# Side-chain swaps in a minibinder against a PemK/MazF family toxin

The binder covered a largely nonpolar surface on a type II toxin-antitoxin system PemK/MazF family toxin from Actinomycetes. Aromatic and aliphatic side chains from the target's strands formed much of this surface, alongside the end of a helix and several loops bearing prolines and arginines.

Target sequence: MSVPVYAGGIYYVVDDKLRLIPDEERQLHDTRRPVLVVTGSTANGDIRWPFVLACPISGSTSRKTRYDVQLAAGQGGVTKKCWIRVPAVQPLMKDVLGDRLGTLEERLLSQVQARLAQYLGMIDDNTG

The starting binder had 64 residues, with two helices joined by a loop.

Starting sequence: SNLTKEQKLEILKREVLESFDAYTARLYELARTGEWTGASLKAAGMAWFARFLEINRKHAELFA

All structures and effects described here were computed from predictions of the binding interface, and none was measured. Each step made one swap in the reference, meaning the best design up to that point, and was compared with it.

## Step 1: G45Y

G45Y, in the binder's second helix, was expected to reduce affinity greatly. The glycine had only grazed target Y119 and L120, whereas the tyrosine pressed against both and against V89.

A few contacts appeared elsewhere, but binder K42 lost its hydrogen bond to the backbone of target Q118, and binder M46 and W48 lost contact with target G121 and L120, respectively. Having no side chain, glycine probably let the helix lie close to the target, and a bulky ring disturbed that fit. G45 was retained.

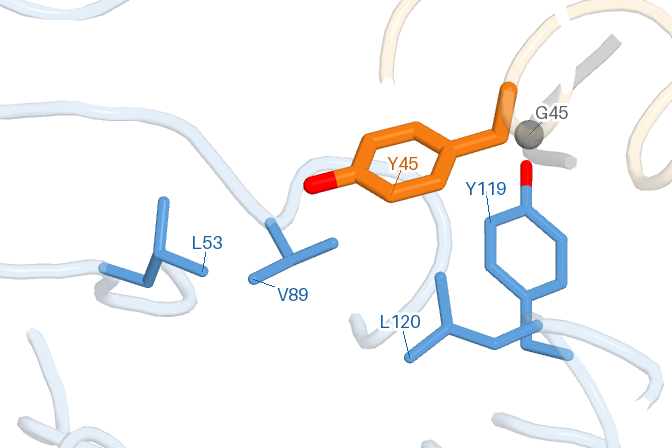
G45Y is shown with target L53, V89, Y119 and L120, with the old side chain in gray, the new one in orange and target residues in blue. Only one of the repeated predictions is pictured each time, with dashes for its possible hydrogen bonds; the text follows the consensus of the predictions, so the two can differ.

## Step 2: L12F

Predicted affinity rose with L12F, in the first helix. Leucine had rested against target W49 alone, while phenylalanine reached P50 and F51 as well. Aromatic rings pack well against proline and other aromatics, so fuller coverage of this patch was a likely source of the gain. This variant became the reference.

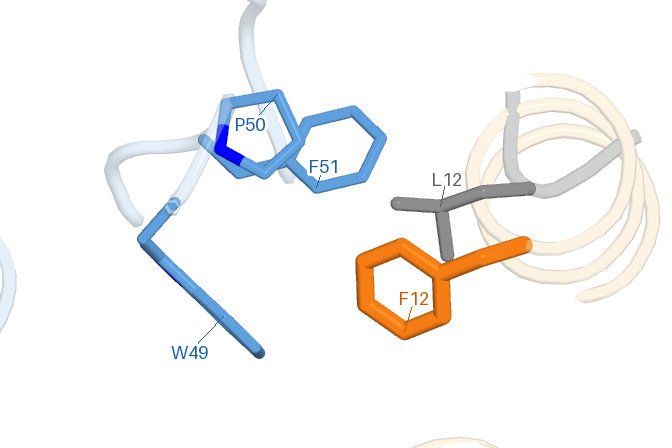
L12F is shown beside target W49, P50 and F51.

## Step 3: A39P

The A39P swap, near the start of the second helix, left expected affinity about the same. Neither residue made a lasting contact with the target. Proline often disrupts helices but is tolerated in their first turn, which may have applied here. The swap was not kept.

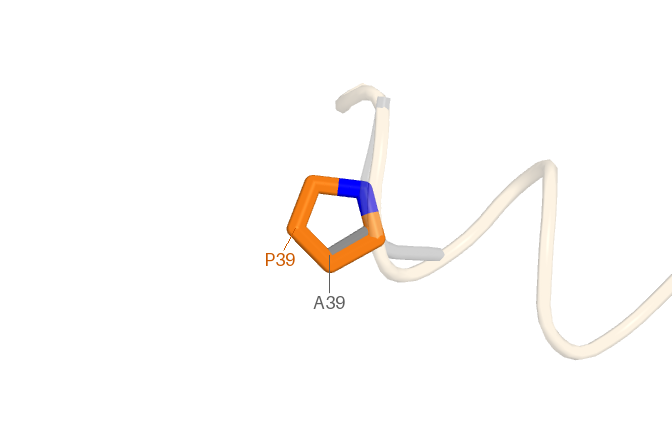
A39P is shown with no target residue near enough to draw.

## Step 4: E35Q

In the loop between the binder's helices, E35Q made no appreciable difference to predicted affinity. Neither glutamate nor glutamine engaged the target steadily, suggesting that the negative charge mattered little to the interface. The reference kept E35.

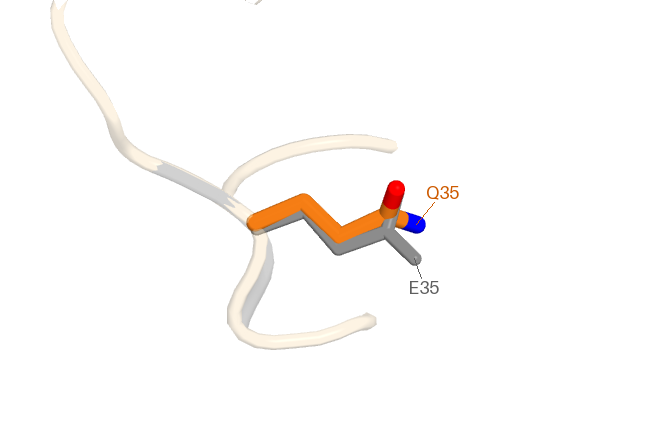
E35Q is shown without target residues, as none lay close enough.

## Step 5: L17V

L17V, in the first helix, was expected to leave affinity essentially unchanged. Leucine had touched target F51, and the shorter valine had no consistent partner. That contact seemed dispensable, perhaps because binder F12, K13 and V16 also covered the same ring. L17 stayed.

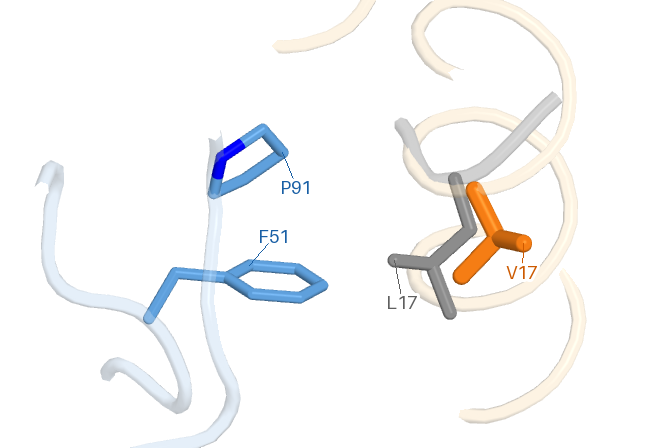
L17V is shown near target F51 and P91.

## Step 6: M46Q

Modelled affinity held steady with M46Q, in the second helix. Glutamine, polar but similar in length, lay against target L120 and G121 just as methionine had. Binder K42 traded its hydrogen bond to the target's Q118 backbone for contact with Y67, and binder W48 reached target L53. These shifts brought no net benefit, and the swap was dropped.

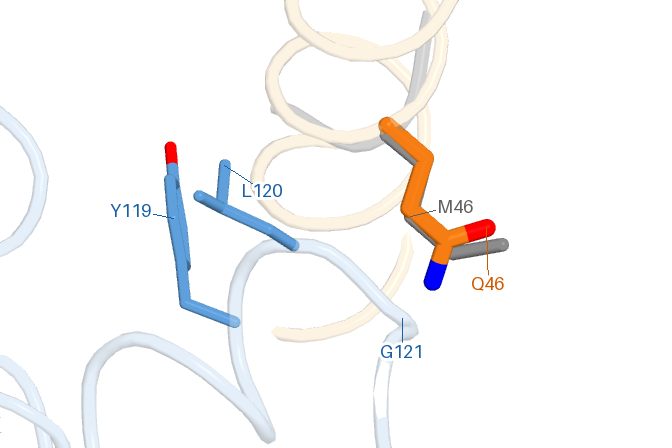
M46Q is shown with target Y119, L120 and G121.

## Step 7: K42S

K42S, in the second helix, was predicted neither to enhance nor to reduce affinity. Lysine had formed a salt bridge with target D125 and a hydrogen bond to the backbone of Q118. Serine instead sat against target Y119 and hydrogen-bonded to its backbone. The new bond may have compensated, or the salt bridge may have been worth little. K42 remained in the reference.

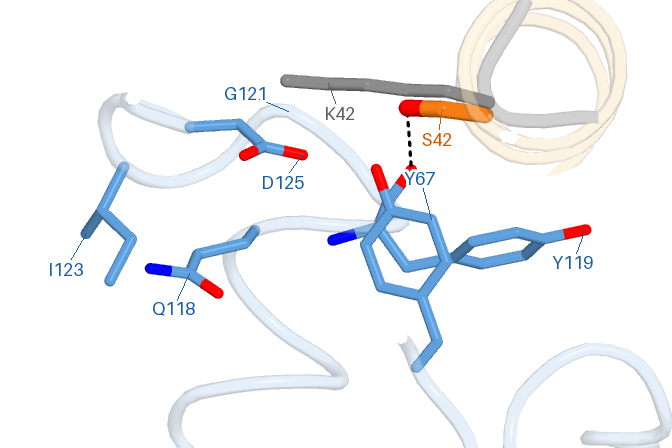
K42S is shown with target residues including Q118, Y119 and D125.

## Step 8: F49M

Little change in affinity was expected from F49M, also in the second helix. Phenylalanine had contacted target L120 and M122, whereas methionine kept only L120. Binder K42 also lost its hydrogen bond to target Q118. A flexible nonpolar side chain appeared adequate here, but it was not carried forward.

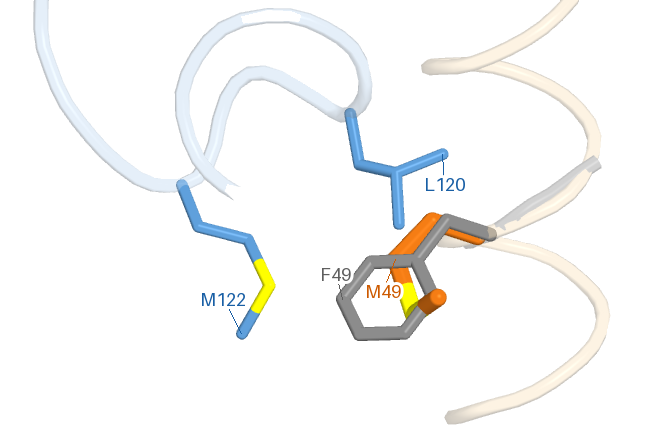
F49M is shown next to target L120 and M122.

## Step 9: F52H

F52H, further along the second helix, was expected to enhance affinity. Phenylalanine had packed against target L53, while histidine only brushed L53 and P91. Binder W48, one turn away, gave up target P91 and settled against L53 and V89.

The smaller, more polar ring may have allowed the tryptophan a better position on this nonpolar surface, since histidine's own contacts did not explain the gain. The reference now carried L12F and F52H.

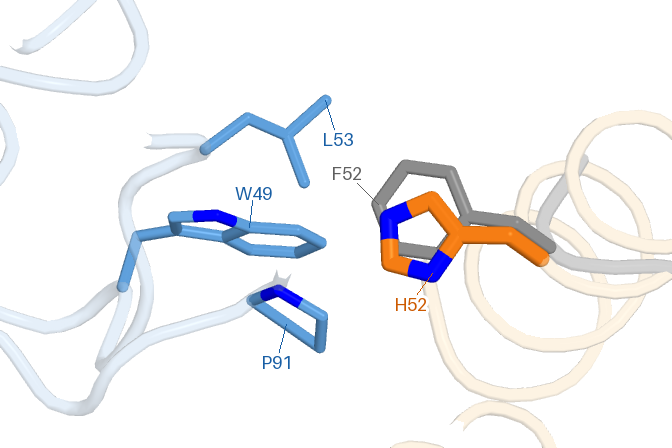
F52H is shown with target W49, L53 and P91.

## Step 10: M46K

With M46K, computed affinity stayed near that of the reference. Methionine's packing against target L120 and G121 gave way to glancing contact with Y119 and L120. Binder K42 again gained target Y67 and lost its bond to Q118. Together with M46Q, this suggested that position 46 did not depend on a nonpolar side chain. M46 was retained.

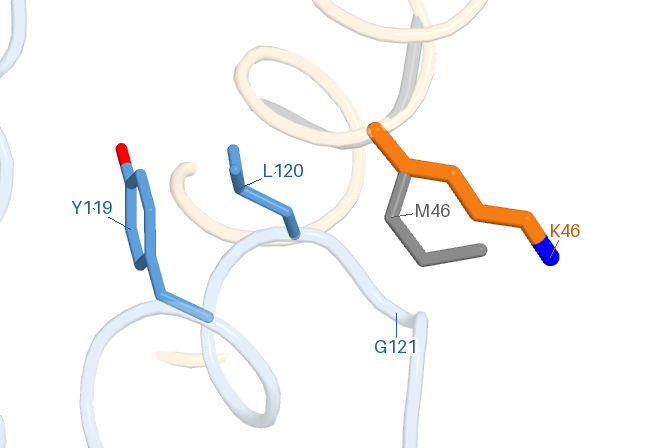
M46K is shown beside target Y119, L120 and G121.

## Step 11: F20A

Enhanced affinity was predicted for F20A, in the first helix. Phenylalanine had contacted target R19, Q90 and P91. Alanine kept R19 and P91, and binder L27 came into contact with target P22.

Removing the ring may have relieved crowding and let the helix settle toward the target loop carrying P22. F20A joined L12F and F52H in the reference.

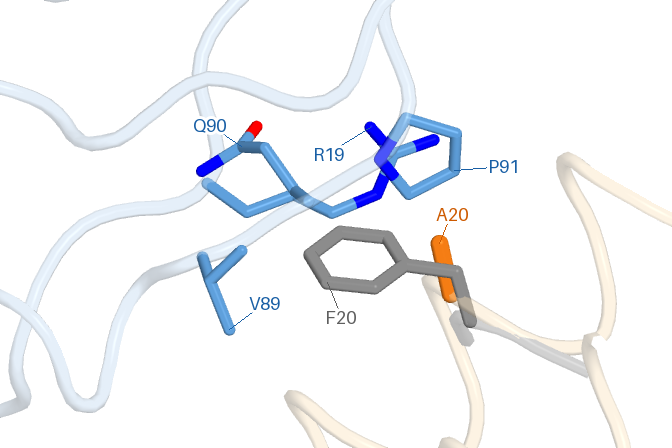
F20A is shown with target R19, V89, Q90 and P91.

## Step 12: Y28N

Y28N, late in the first helix, had little effect on expected affinity. Tyrosine had leaned on target P22 and hydrogen-bonded to the backbone of L20. Asparagine kept only the proline contact, while binder W36 gained target T65. The hydrogen bond seemed either minor or offset by this addition. The swap was not adopted.

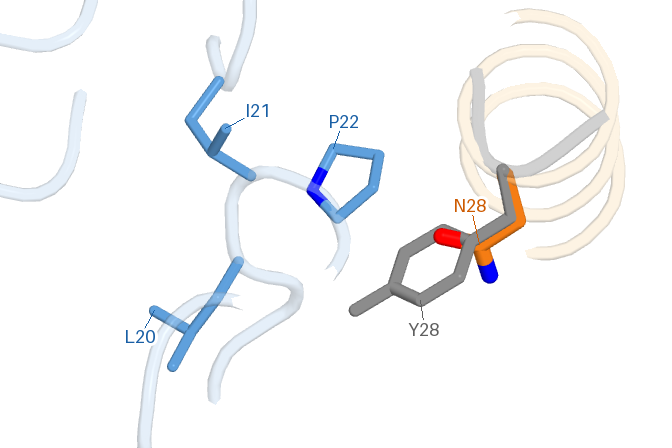
Y28N is shown near target L20, I21 and P22.

## Step 13: A31V

Near the end of the first helix, A31V was predicted to be about neutral for affinity. Both residues touched target P22 and R63. Elsewhere, binder W36 picked up target T65 and binder K42 lost its packing against target Y119. There was apparently room for valine, though it found no new partner, and A31 stayed.

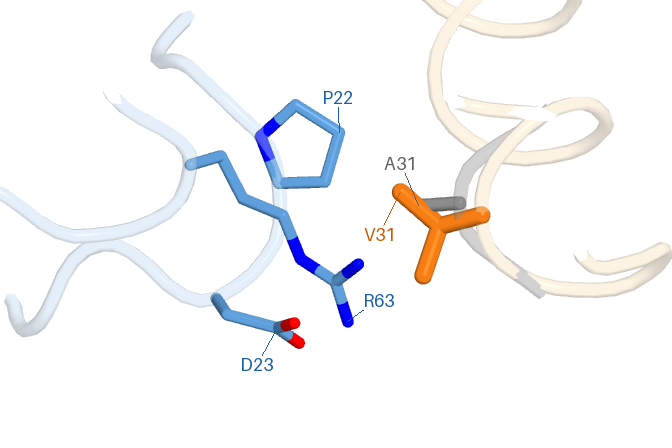
A31V is shown with target P22, D23 and R63.

## Step 14: K13H

Affinity was expected to remain much the same after K13H, in the first helix. Histidine preserved the lysine's contacts with target P50, F51 and M93. This position probably contributed a packing surface more than a positive charge. The reference kept K13.

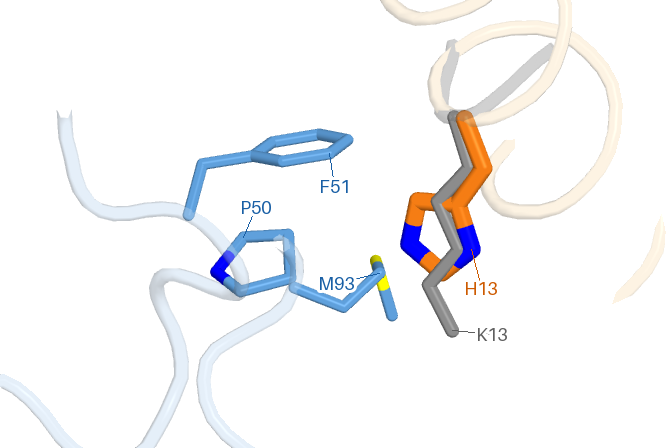
K13H is shown alongside target P50, F51 and M93.

## Step 15: V16W

V16W, in the middle of the first helix, was expected to reduce affinity. Valine had fitted against target F51 and P91, and tryptophan added W49 and L53. However, binder N56 lost target W49 and binder K42 lost target Y119, although binder W36 gained target T65.

The large ring likely crowded the space between the helices and the target, so that its extra contacts came at the expense of the second helix. V16 was retained.

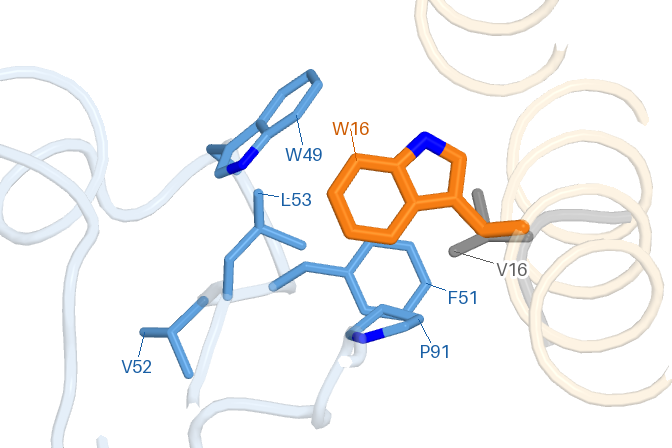
V16W is shown with target W49, F51, V52, L53 and P91.

## Step 16: L17K

L17K produced no clear shift in predicted affinity. Lysine gave up the leucine's contact with target F51 and only skimmed R19. As with valine, losing that contact seemed to cost little, consistent with a position at the rim of the interface. The swap was set aside.

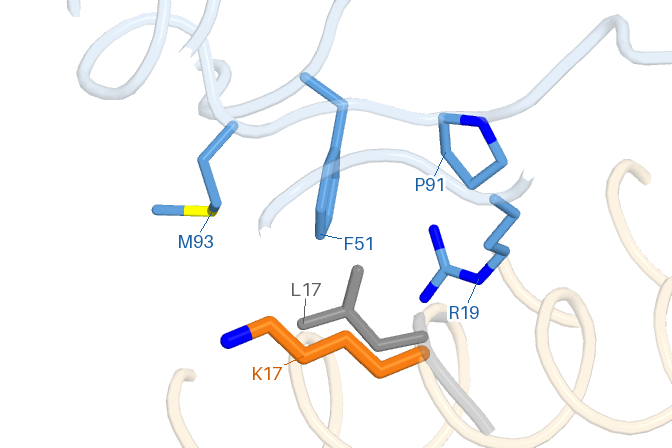
L17K is shown near target R19, F51, P91 and M93.

## Step 17: K42R

Modelled affinity was about level after K42R. Lysine had contacted target Y67 and Y119, hydrogen-bonded to the Q118 backbone and formed a salt bridge with D125. Arginine bonded to the backbones of target Q118 and I123 and touched Y119 and D125, without the salt bridge or the Y67 contact. Binder W36 also gained target T65. As with serine, one polar arrangement appeared to substitute for another, and K42 stayed.

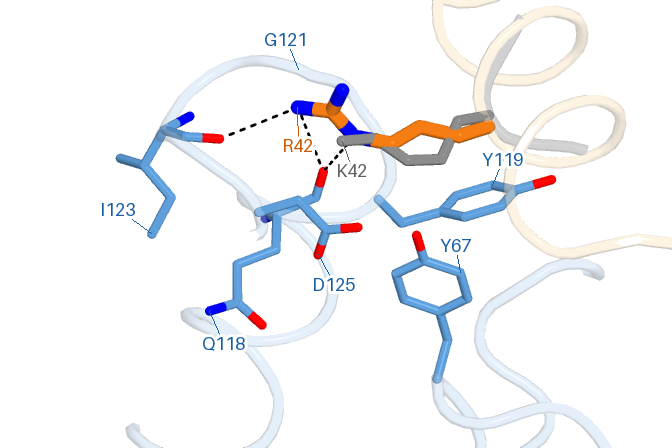
K42R is shown with target Y67, Q118, Y119, G121, I123 and D125.

## The design with L12F, F20A and F52H

The best design combined L12F, F20A and F52H. It was expected to have far greater affinity than the starting binder, and its interface was predicted with confidence.

Final sequence: SNLTKEQKLEIFKREVLESADAYTARLYELARTGEWTGASLKAAGMAWFARHLEINRKHAELFA

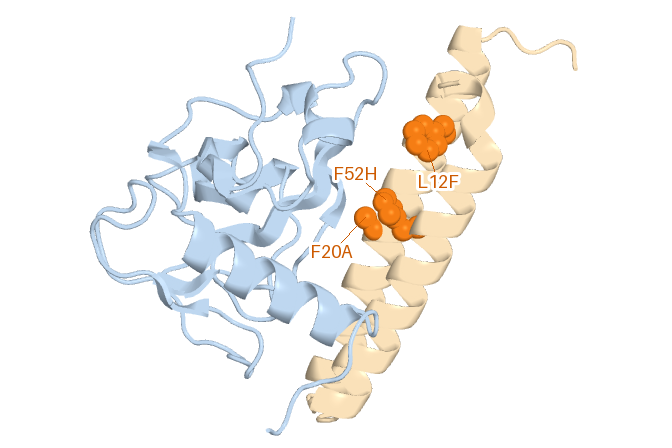
The final complex is shown with the target in pale blue, the binder in pale orange and the side chains changed by L12F, F20A and F52H as orange spheres.

## What the predictions favored against this target

On the target patch around W49, F51 and P91, the predictions favored an aromatic ring at binder position 12, a compact nonpolar residue at 16 and a small one at 20. In the second helix they preferred glycine to tyrosine at 45 and histidine to phenylalanine at 52, with binder W48 lying against target L53, V89 and L120. Either phenylalanine or methionine served at 49.

Other contacts in the final model were never tested by a swap. Binder D21 formed a salt bridge with target R19, and binder Y23 hydrogen-bonded to target Y119 and the P87 backbone. Binder W36 covered target I21, P22 and R63, while the binder's backbone bonded to target Y119 through L41 and to target R48 through F63 and A64.

Binder positions 13, 17, 28, 31, 35, 39, 42 and 46 tolerated the alternatives tried, without predicted benefit. The changes to avoid were large rings at 16 and 45, which added local contacts while others were lost. Overall, the predictions favored added bulk at position 12 and modest side chains where the helices appeared to lie close to the target.